The target was the C-terminal domain-containing protein of the U3 small nucleolar RNA-associated protein 6 homolog type, from Ostreidae.

Target sequence: RLQHLKPLSLGFYHLYIQLEKAQAKQKIKFLRTAYEDAVKEFGSSNPGIWIDYIRLESEHPDGNAESAAQIHFRALRRLEGEANEKFVTQHTLLQTGHIN

Starting binder sequence: SESEEEEEERELEEAMRIMDEMQDIFARNGGSGNVSEEEYQYALEKLKELRKLEKKLEARAAARQ

Modelled complex:
């Protein structure tokens, strides 16, 4: 049953981000806070959180490209091993329009 | 009293129940960004409960090592 502990922690941040997105006026400040808390805990191991965070800054009306570029740089420095390799692949696909 | 294993399983089941409840809240709103303020506050309190359960489960797992 111990195998459920990691998914539970990641599941918490997924639900938190989803809740902040469910408000009618998705304030970028609250979304940024949720993503920062998530990368603080999972930023060395989970490339998907970094990809979603870059997407936030690229797609949200109040986001900006400079912030997205800084998040990309941070992800490259923080992710380790295979997670870093997966991030590079996923980020390339995002930049070429192959993933949403 | 109950064993540590029984407590851990109950804690895990409660955490999973909270996660299911959160998904139900999102499903009722059709995945739109339009939860009410009351639903938002309720969901936020449930997430706080989930975080507490998560910390208990982490502490229990660490104590077994």
């Amino acid at each position: 049953r111990l195998q459920h502990l990691k998914p539970l922690s990641l599941g918490f941040y997924h639900l938190y981000i989803q809740l902040e997105k469910a408000q009618a006026k998705q304030k970028i400040k609250f979304l940024r806070t949720a993503y920062e808390d998530a990368v603080k805990e999972f930023g060395s191991s989970n490339p998907g959180i970094w990809i979603d965070y870059i997407r936030l800054e690229s797609e949200h009306p109040d986001g900006n490209a400079e912030s997205a570029a800084q998040i990309h740089f941070r992800a490259l420095r923080r992710l380790e091993g295979e997670a870093n390799e997966k991030f590079v692949t996923q980020h390339t696909l995002l930049q070429t329009g192959h993933i949403n | 009293s109950e064993s540590e294993e029984e407590e851990e399983e109950r804690e895990l089941e409660e955490a999973m129940r909270i996660m299911d409840e959160m998904q139900d809240i999102f499903a009722r709103n059709g995945g739109s960004g339009n939860v009410s303020e009351e639903e938002y506050q309720y969901a936020l309190e449930k997430l706080k409960e989930l975080r507490k359960l998560e910390k208990k489960l982490e502490a229990r797992a660490a104590a077994r090592q």

Every structure and binding outcome described here was computed rather than measured.

## Variant 1

The binder substitutions Y40F, L44K, R51Q and E54H were together predicted to weaken binding, so the starting design remained the incumbent. In that design, Y40 hydrogen-bonded to target E20, L44 touched target L19, R51 lay against target F12, and E54 hydrogen-bonded to target S9. The variant could not be placed reliably, leaving the cause of the loss unclear.

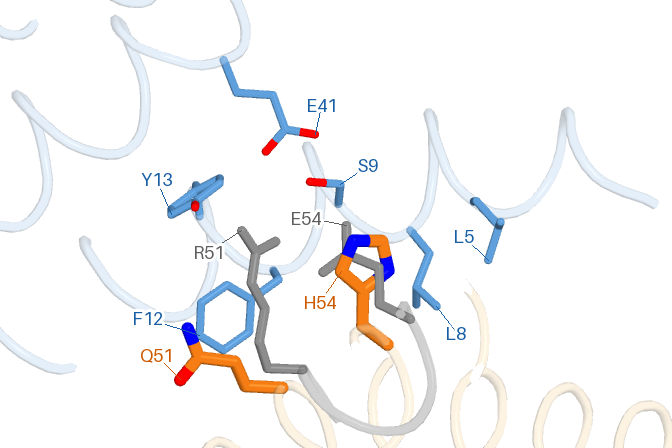
Binder E54H and R51Q near target S9 and F12, with old side chains gray, new ones orange and target residues blue. Throughout, dashed lines are the polar contacts of just the one model drawn; the description keeps to bonds found in a majority of the models.

## Variant 2

Combining E9Y, V35L, L44M and L47D was expected to hurt greatly. Binder L47 had nestled against target F12, L15 and Y16. Burying a charged aspartate there was plausibly costly, although the variant's position was uncertain and no substitution was isolated.

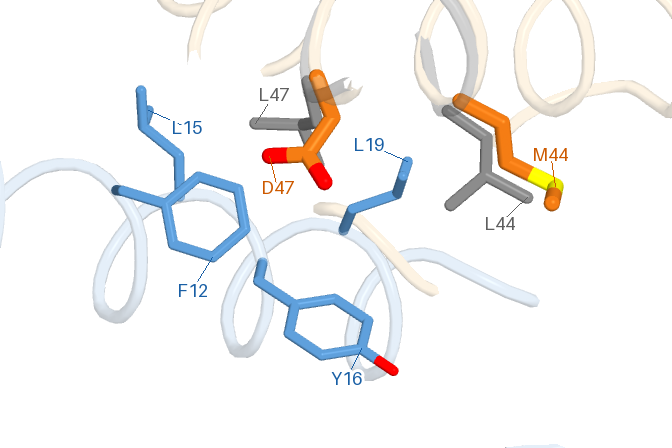
L47D and L44M, overlaid on the incumbent's pose, near target F12, L15, Y16 and L19.

## Variant 3

L47F alone was inferior by the score. Phenylalanine preserved the hydrophobic character of this site on the binder's second helix, yet no dependable binding arrangement emerged. Its larger, flatter side chain may have fitted poorly in the starting background.

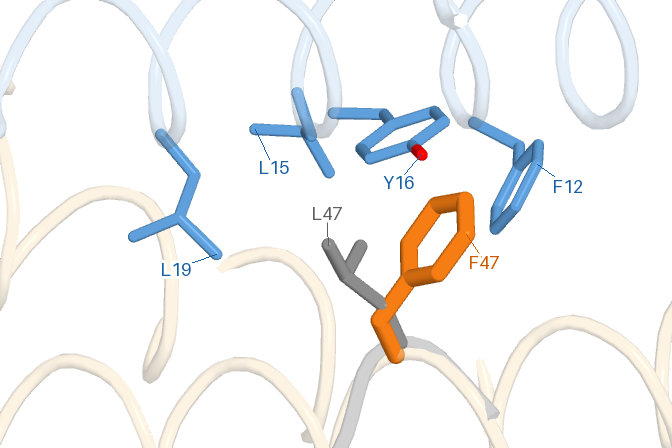
L47F, overlaid on the incumbent's pose, beside target F12, L15, Y16 and L19.

## Variant 4

With M19N, Y40T, L44K and L50R, the design was predicted to bind far worse. M19, on the binder's first helix, had covered target L8, G11 and L15, while binder L50 met target F12. Polar replacements probably suited this nonpolar surface poorly, but their contacts could not be established.

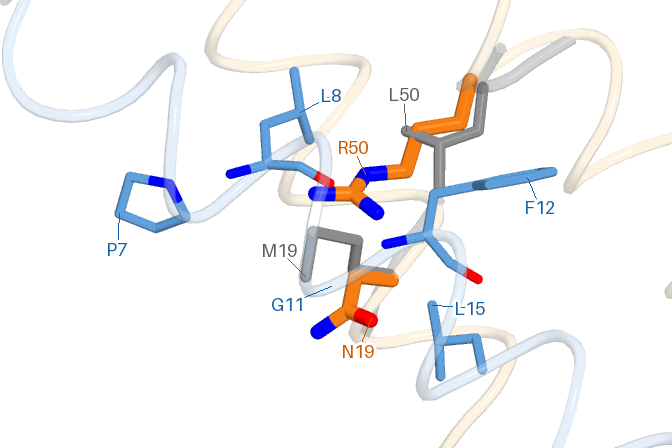
L50R and M19N, superimposed on the incumbent's pose, near target L8, G11, F12 and L15.

## Variant 5

The set G33D, N34S, L47S and L50K was far inferior by the score and yielded no trustworthy complex. Two binder leucines that had contacted target F12 became polar, suggesting a loss of hydrophobic burial. The loop changes may also have contributed.

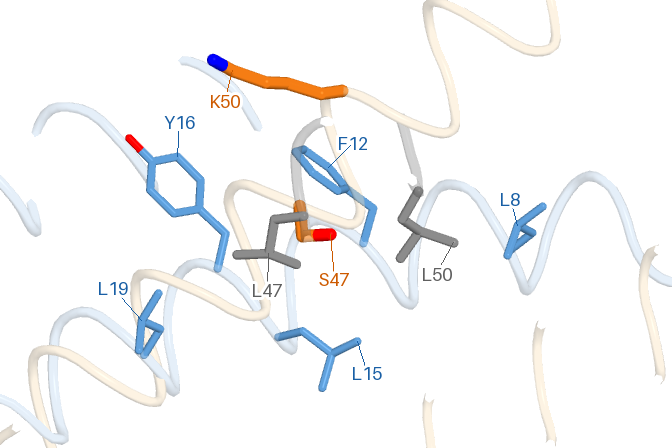
L47S and L50K, superimposed on the incumbent's pose, near target F12, L15 and Y16.

## Variant 6

G33L and N34W, both in the binder's loop, were jointly expected to hurt. G33 had grazed target residues K21 through A24, and the backbone of N34 had hydrogen-bonded to that of target A22. Bulky side chains may have distorted the turn, though the model was too uncertain to show this.

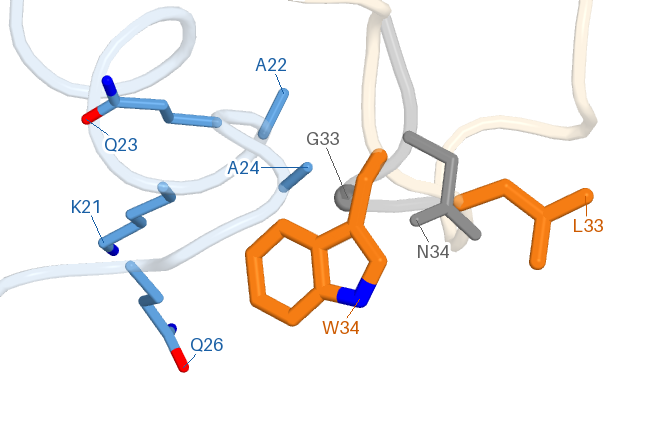
N34W and G33L beside target K21, A22, Q23 and A24.

## Variant 7

A variant carrying G33E, V35I, L47F and K52R was predicted to bind worse. Binder V35 had shared a backbone hydrogen bond with target A22, whereas binder K52 had no consistent partner. The new contacts were unresolved, but L47F had already been unfavorable alone in this background.

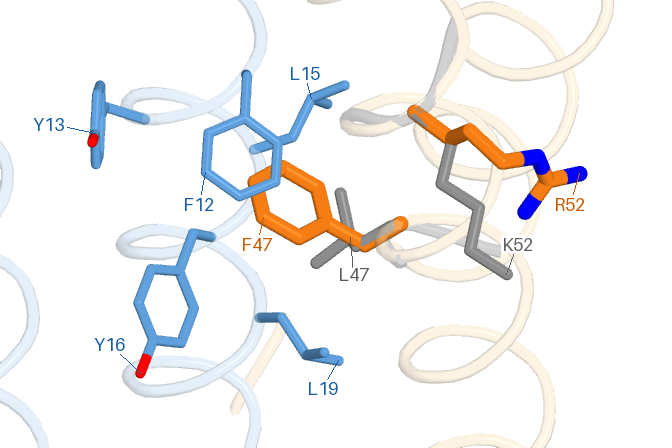
L47F and K52R, overlaid on the incumbent's pose, with target F12, Y16 and L19.

## Variant 8

Together, I25T, G33E, L47F and R51Q were expected to hurt severely. Binder L47 and R51 had both touched target F12, while binder I25 made no lasting target contact. Altering two partners of the same ring may have compounded the damage, but no reliable placement was available to support this.

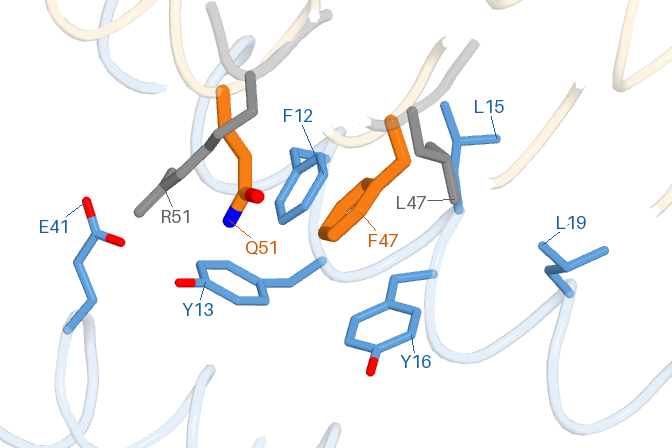
L47F and R51Q, superimposed on the incumbent's pose, near target F12, Y13 and Y16.

## Variant 9

L44K alone was predicted to bind better, and this variant became the incumbent. Like the leucine it replaced on the second helix, the lysine rested against target L19, but it also formed a salt bridge with target E20. Its hydrocarbon stem and charged tip apparently suited this boundary between nonpolar and acidic surface. The same substitution had appeared in variants 1 and 4, showing that a losing combination can contain a useful change.

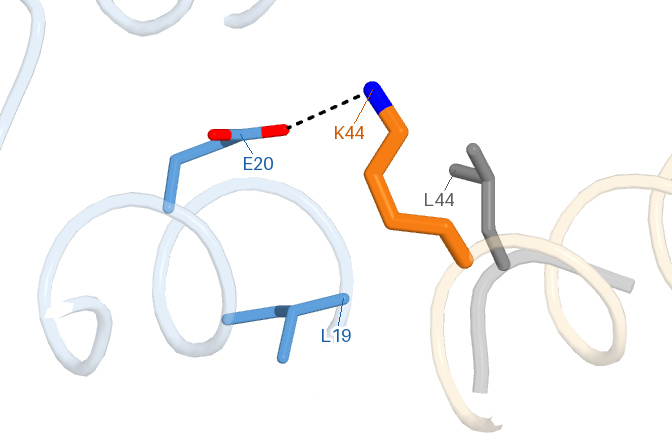
L44K beside target L19 and E20.

## Variant 10

Adding E54H gave a design inferior by the score. On the binder's second helix, glutamate had hydrogen-bonded to target S9. Histidine instead bonded to the backbone of target L8 and touched target F12, while binder K44 lost contact with target L19. These losses may have outweighed the gains.

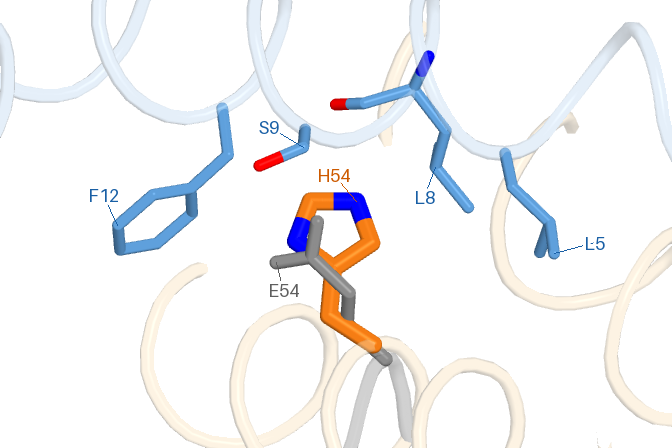
E54H among target L5, L8, S9 and F12.

## Variant 11

The combination of Q23R, L47F, E54H and E58K was superior by the score, and all four were carried forward. Binder E58 had sat near the similarly charged target E41, and K58 turned that repulsion into a salt bridge. Binder H54 now kept the hydrogen bond to target S9 while reaching target F12. Binder F47 lay against target F12, Y16 and L19, and binder R23 remained peripheral.

The gain came despite lost hydrogen bonds from binder V35 and Y40 to target A22 and E20, respectively. Charge reversal was a plausible explanation, since L47F and E54H had each lost alone, but E58K was never isolated.

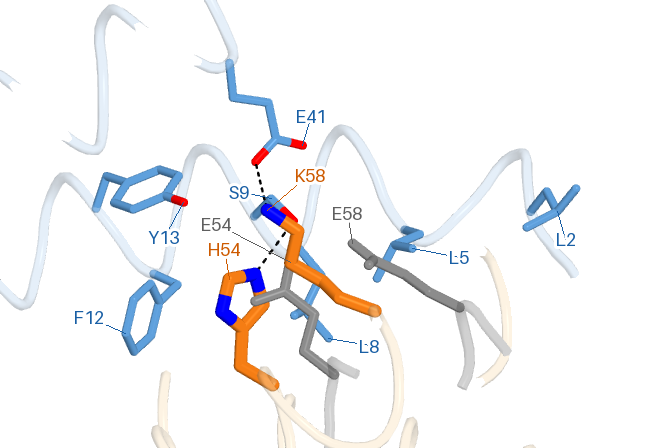
E54H and E58K near target L5, S9, F12 and E41.

## Variant 12

E8Y left predicted binding essentially unchanged and was not retained. On the binder's first helix, glutamate had only brushed target R1, whereas tyrosine leaned on it and hydrogen-bonded to its backbone. Extra contact at the end of the target chain seemed to be worth little.

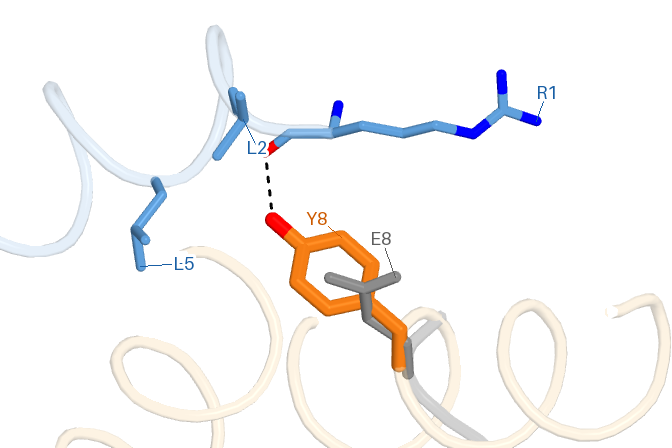
E8Y near target R1, L2 and L5.

## Variant 13

On its own, R51Q was expected to hurt. Both side chains touched target F12, so that contact did not explain the result. Elsewhere, binder E5 met target R1, and binder R64 approached the same positive residue, possibly adding repulsion.

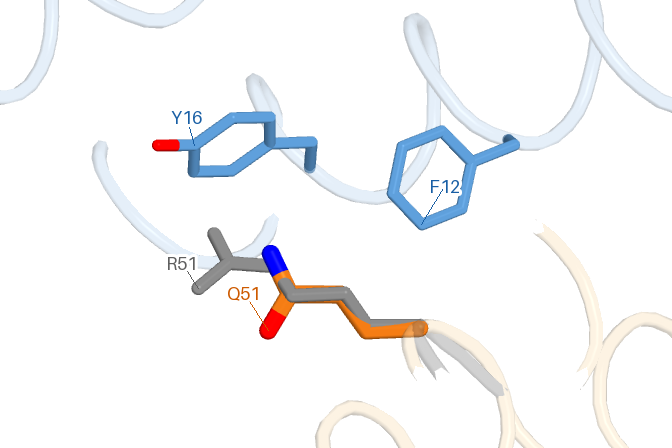
R51Q beside target F12 and Y16.

## Variant 14

V35I was about level by the score, and the incumbent stood. Either loop residue only skimmed target A22, so the extra carbon presumably had little surface to bury.

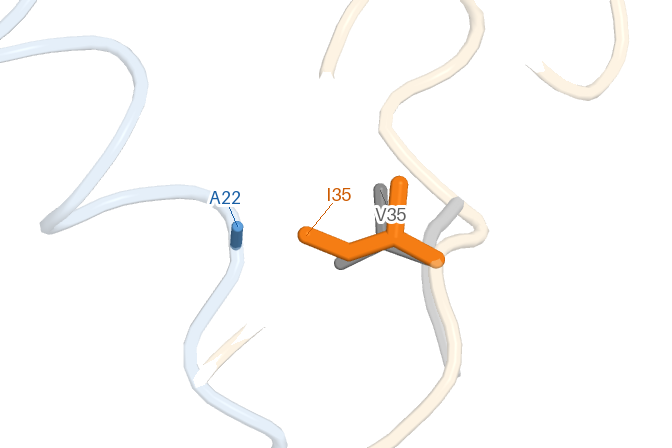
V35I beside target A22.

## Variant 15

The design with M22I and R51W was predicted to bind worse. The new residues kept their respective contacts with target L15 and F12. Elsewhere, target L15 lost binder F26 as a partner and gained binder F47. These shifts offered no clear explanation, although replacing R51 had also been unfavorable in variant 13.

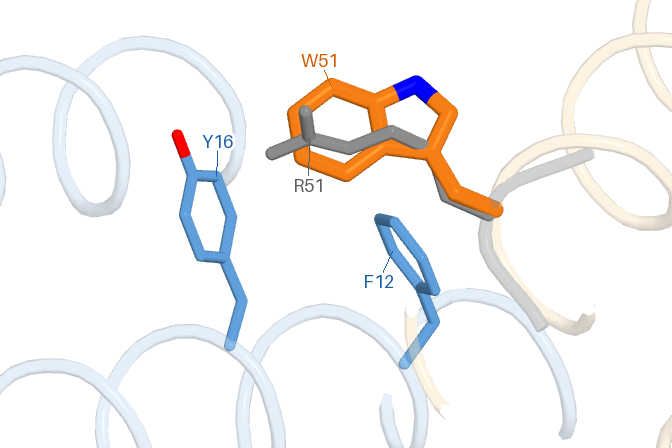
R51W beside target F12 and Y16.

## Variant 16

Pairing H54W with A61M proved far inferior by the score. Tryptophan spread across target L5, L8, S9 and F12 but lacked histidine's hydrogen bond to S9. Methionine reached target L2 and L5, while binder K58 lost contact with the latter. Crowding or the missing hydrogen bond may have outweighed the added nonpolar contact.

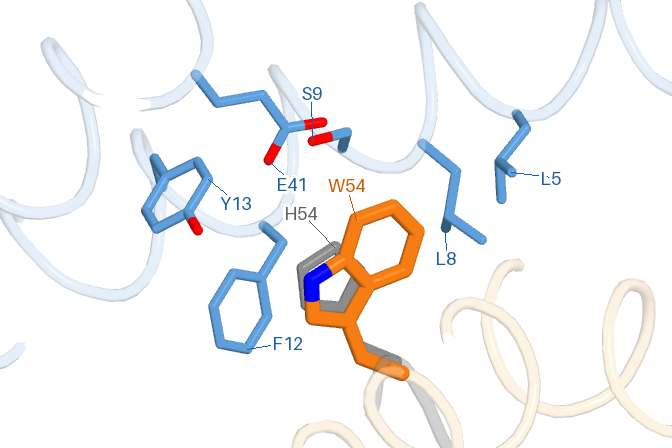
H54W among target L5, L8, S9 and F12.

## Variant 17

L12Y and Y40R together were expected to help, and both were kept. On the binder's first helix, Y12 retained contact with target L8 and exchanged target H4 for L2. On the second, R40 gave up tyrosine's contact with target L19 and hydrogen bond to target Q23. It instead bonded to the backbone of target A22 and lay along target Q23 and A24. Binder M16 also gained contact with target L8. Arginine's reach and hydrogen-bond donors may have suited the end of the target helix, but the credit could not be divided between the substitutions.

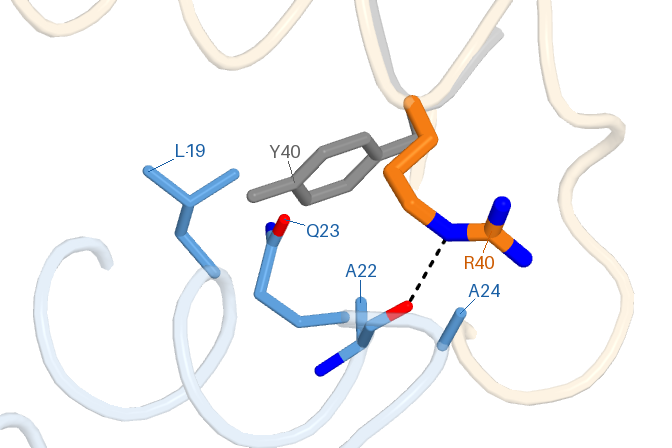
Y40R near target L19, A22, Q23 and A24.

## The resulting design

Variant 17 was the best overall and was predicted to bind far better than the start, with a confidently modelled interface. It carried L12Y, Q23R, Y40R, L44K, L47F, E54H and E58K.

Final binder sequence: SESEEEEEEREYEEAMRIMDEMRDIFARNGGSGNVSEEERQYAKEKFKELRKLHKKLKARAAARQ

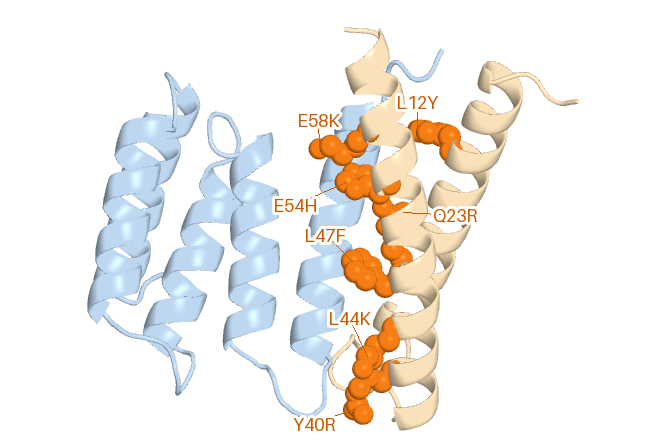
The final complex, with the target pale blue, the binder pale orange and side chains differing from the start as orange spheres.

## What the predictions favored

The predictions favored a hydrophobic center. Binder M16, M19, M22 and F26 covered a target strip including L8, L15 and L19, while binder F47 and L50 met target F12. Binder Y12 extended this cover to target L2.

Around that center, the favored binder side chains combined packing with polar chemistry: lysine at 44 near target L19 and E20, arginine at 51 against target F12 and Y16, and arginine at 40 bonding to target A22. Lysine at 58 paired with target E41, although the earlier K44 salt bridge was absent from the final model. At binder position 54, every incumbent had a hydrogen bond to target S9.

Changes to avoid included replacing binder R51 and, judging only from combined substitutions, placing polar residues at 19, 47 or 50, bulky ones at 33 and 34, or tryptophan at 54. Binder F47 and H54 were favored only alongside other changes, so neither should be expected to help alone.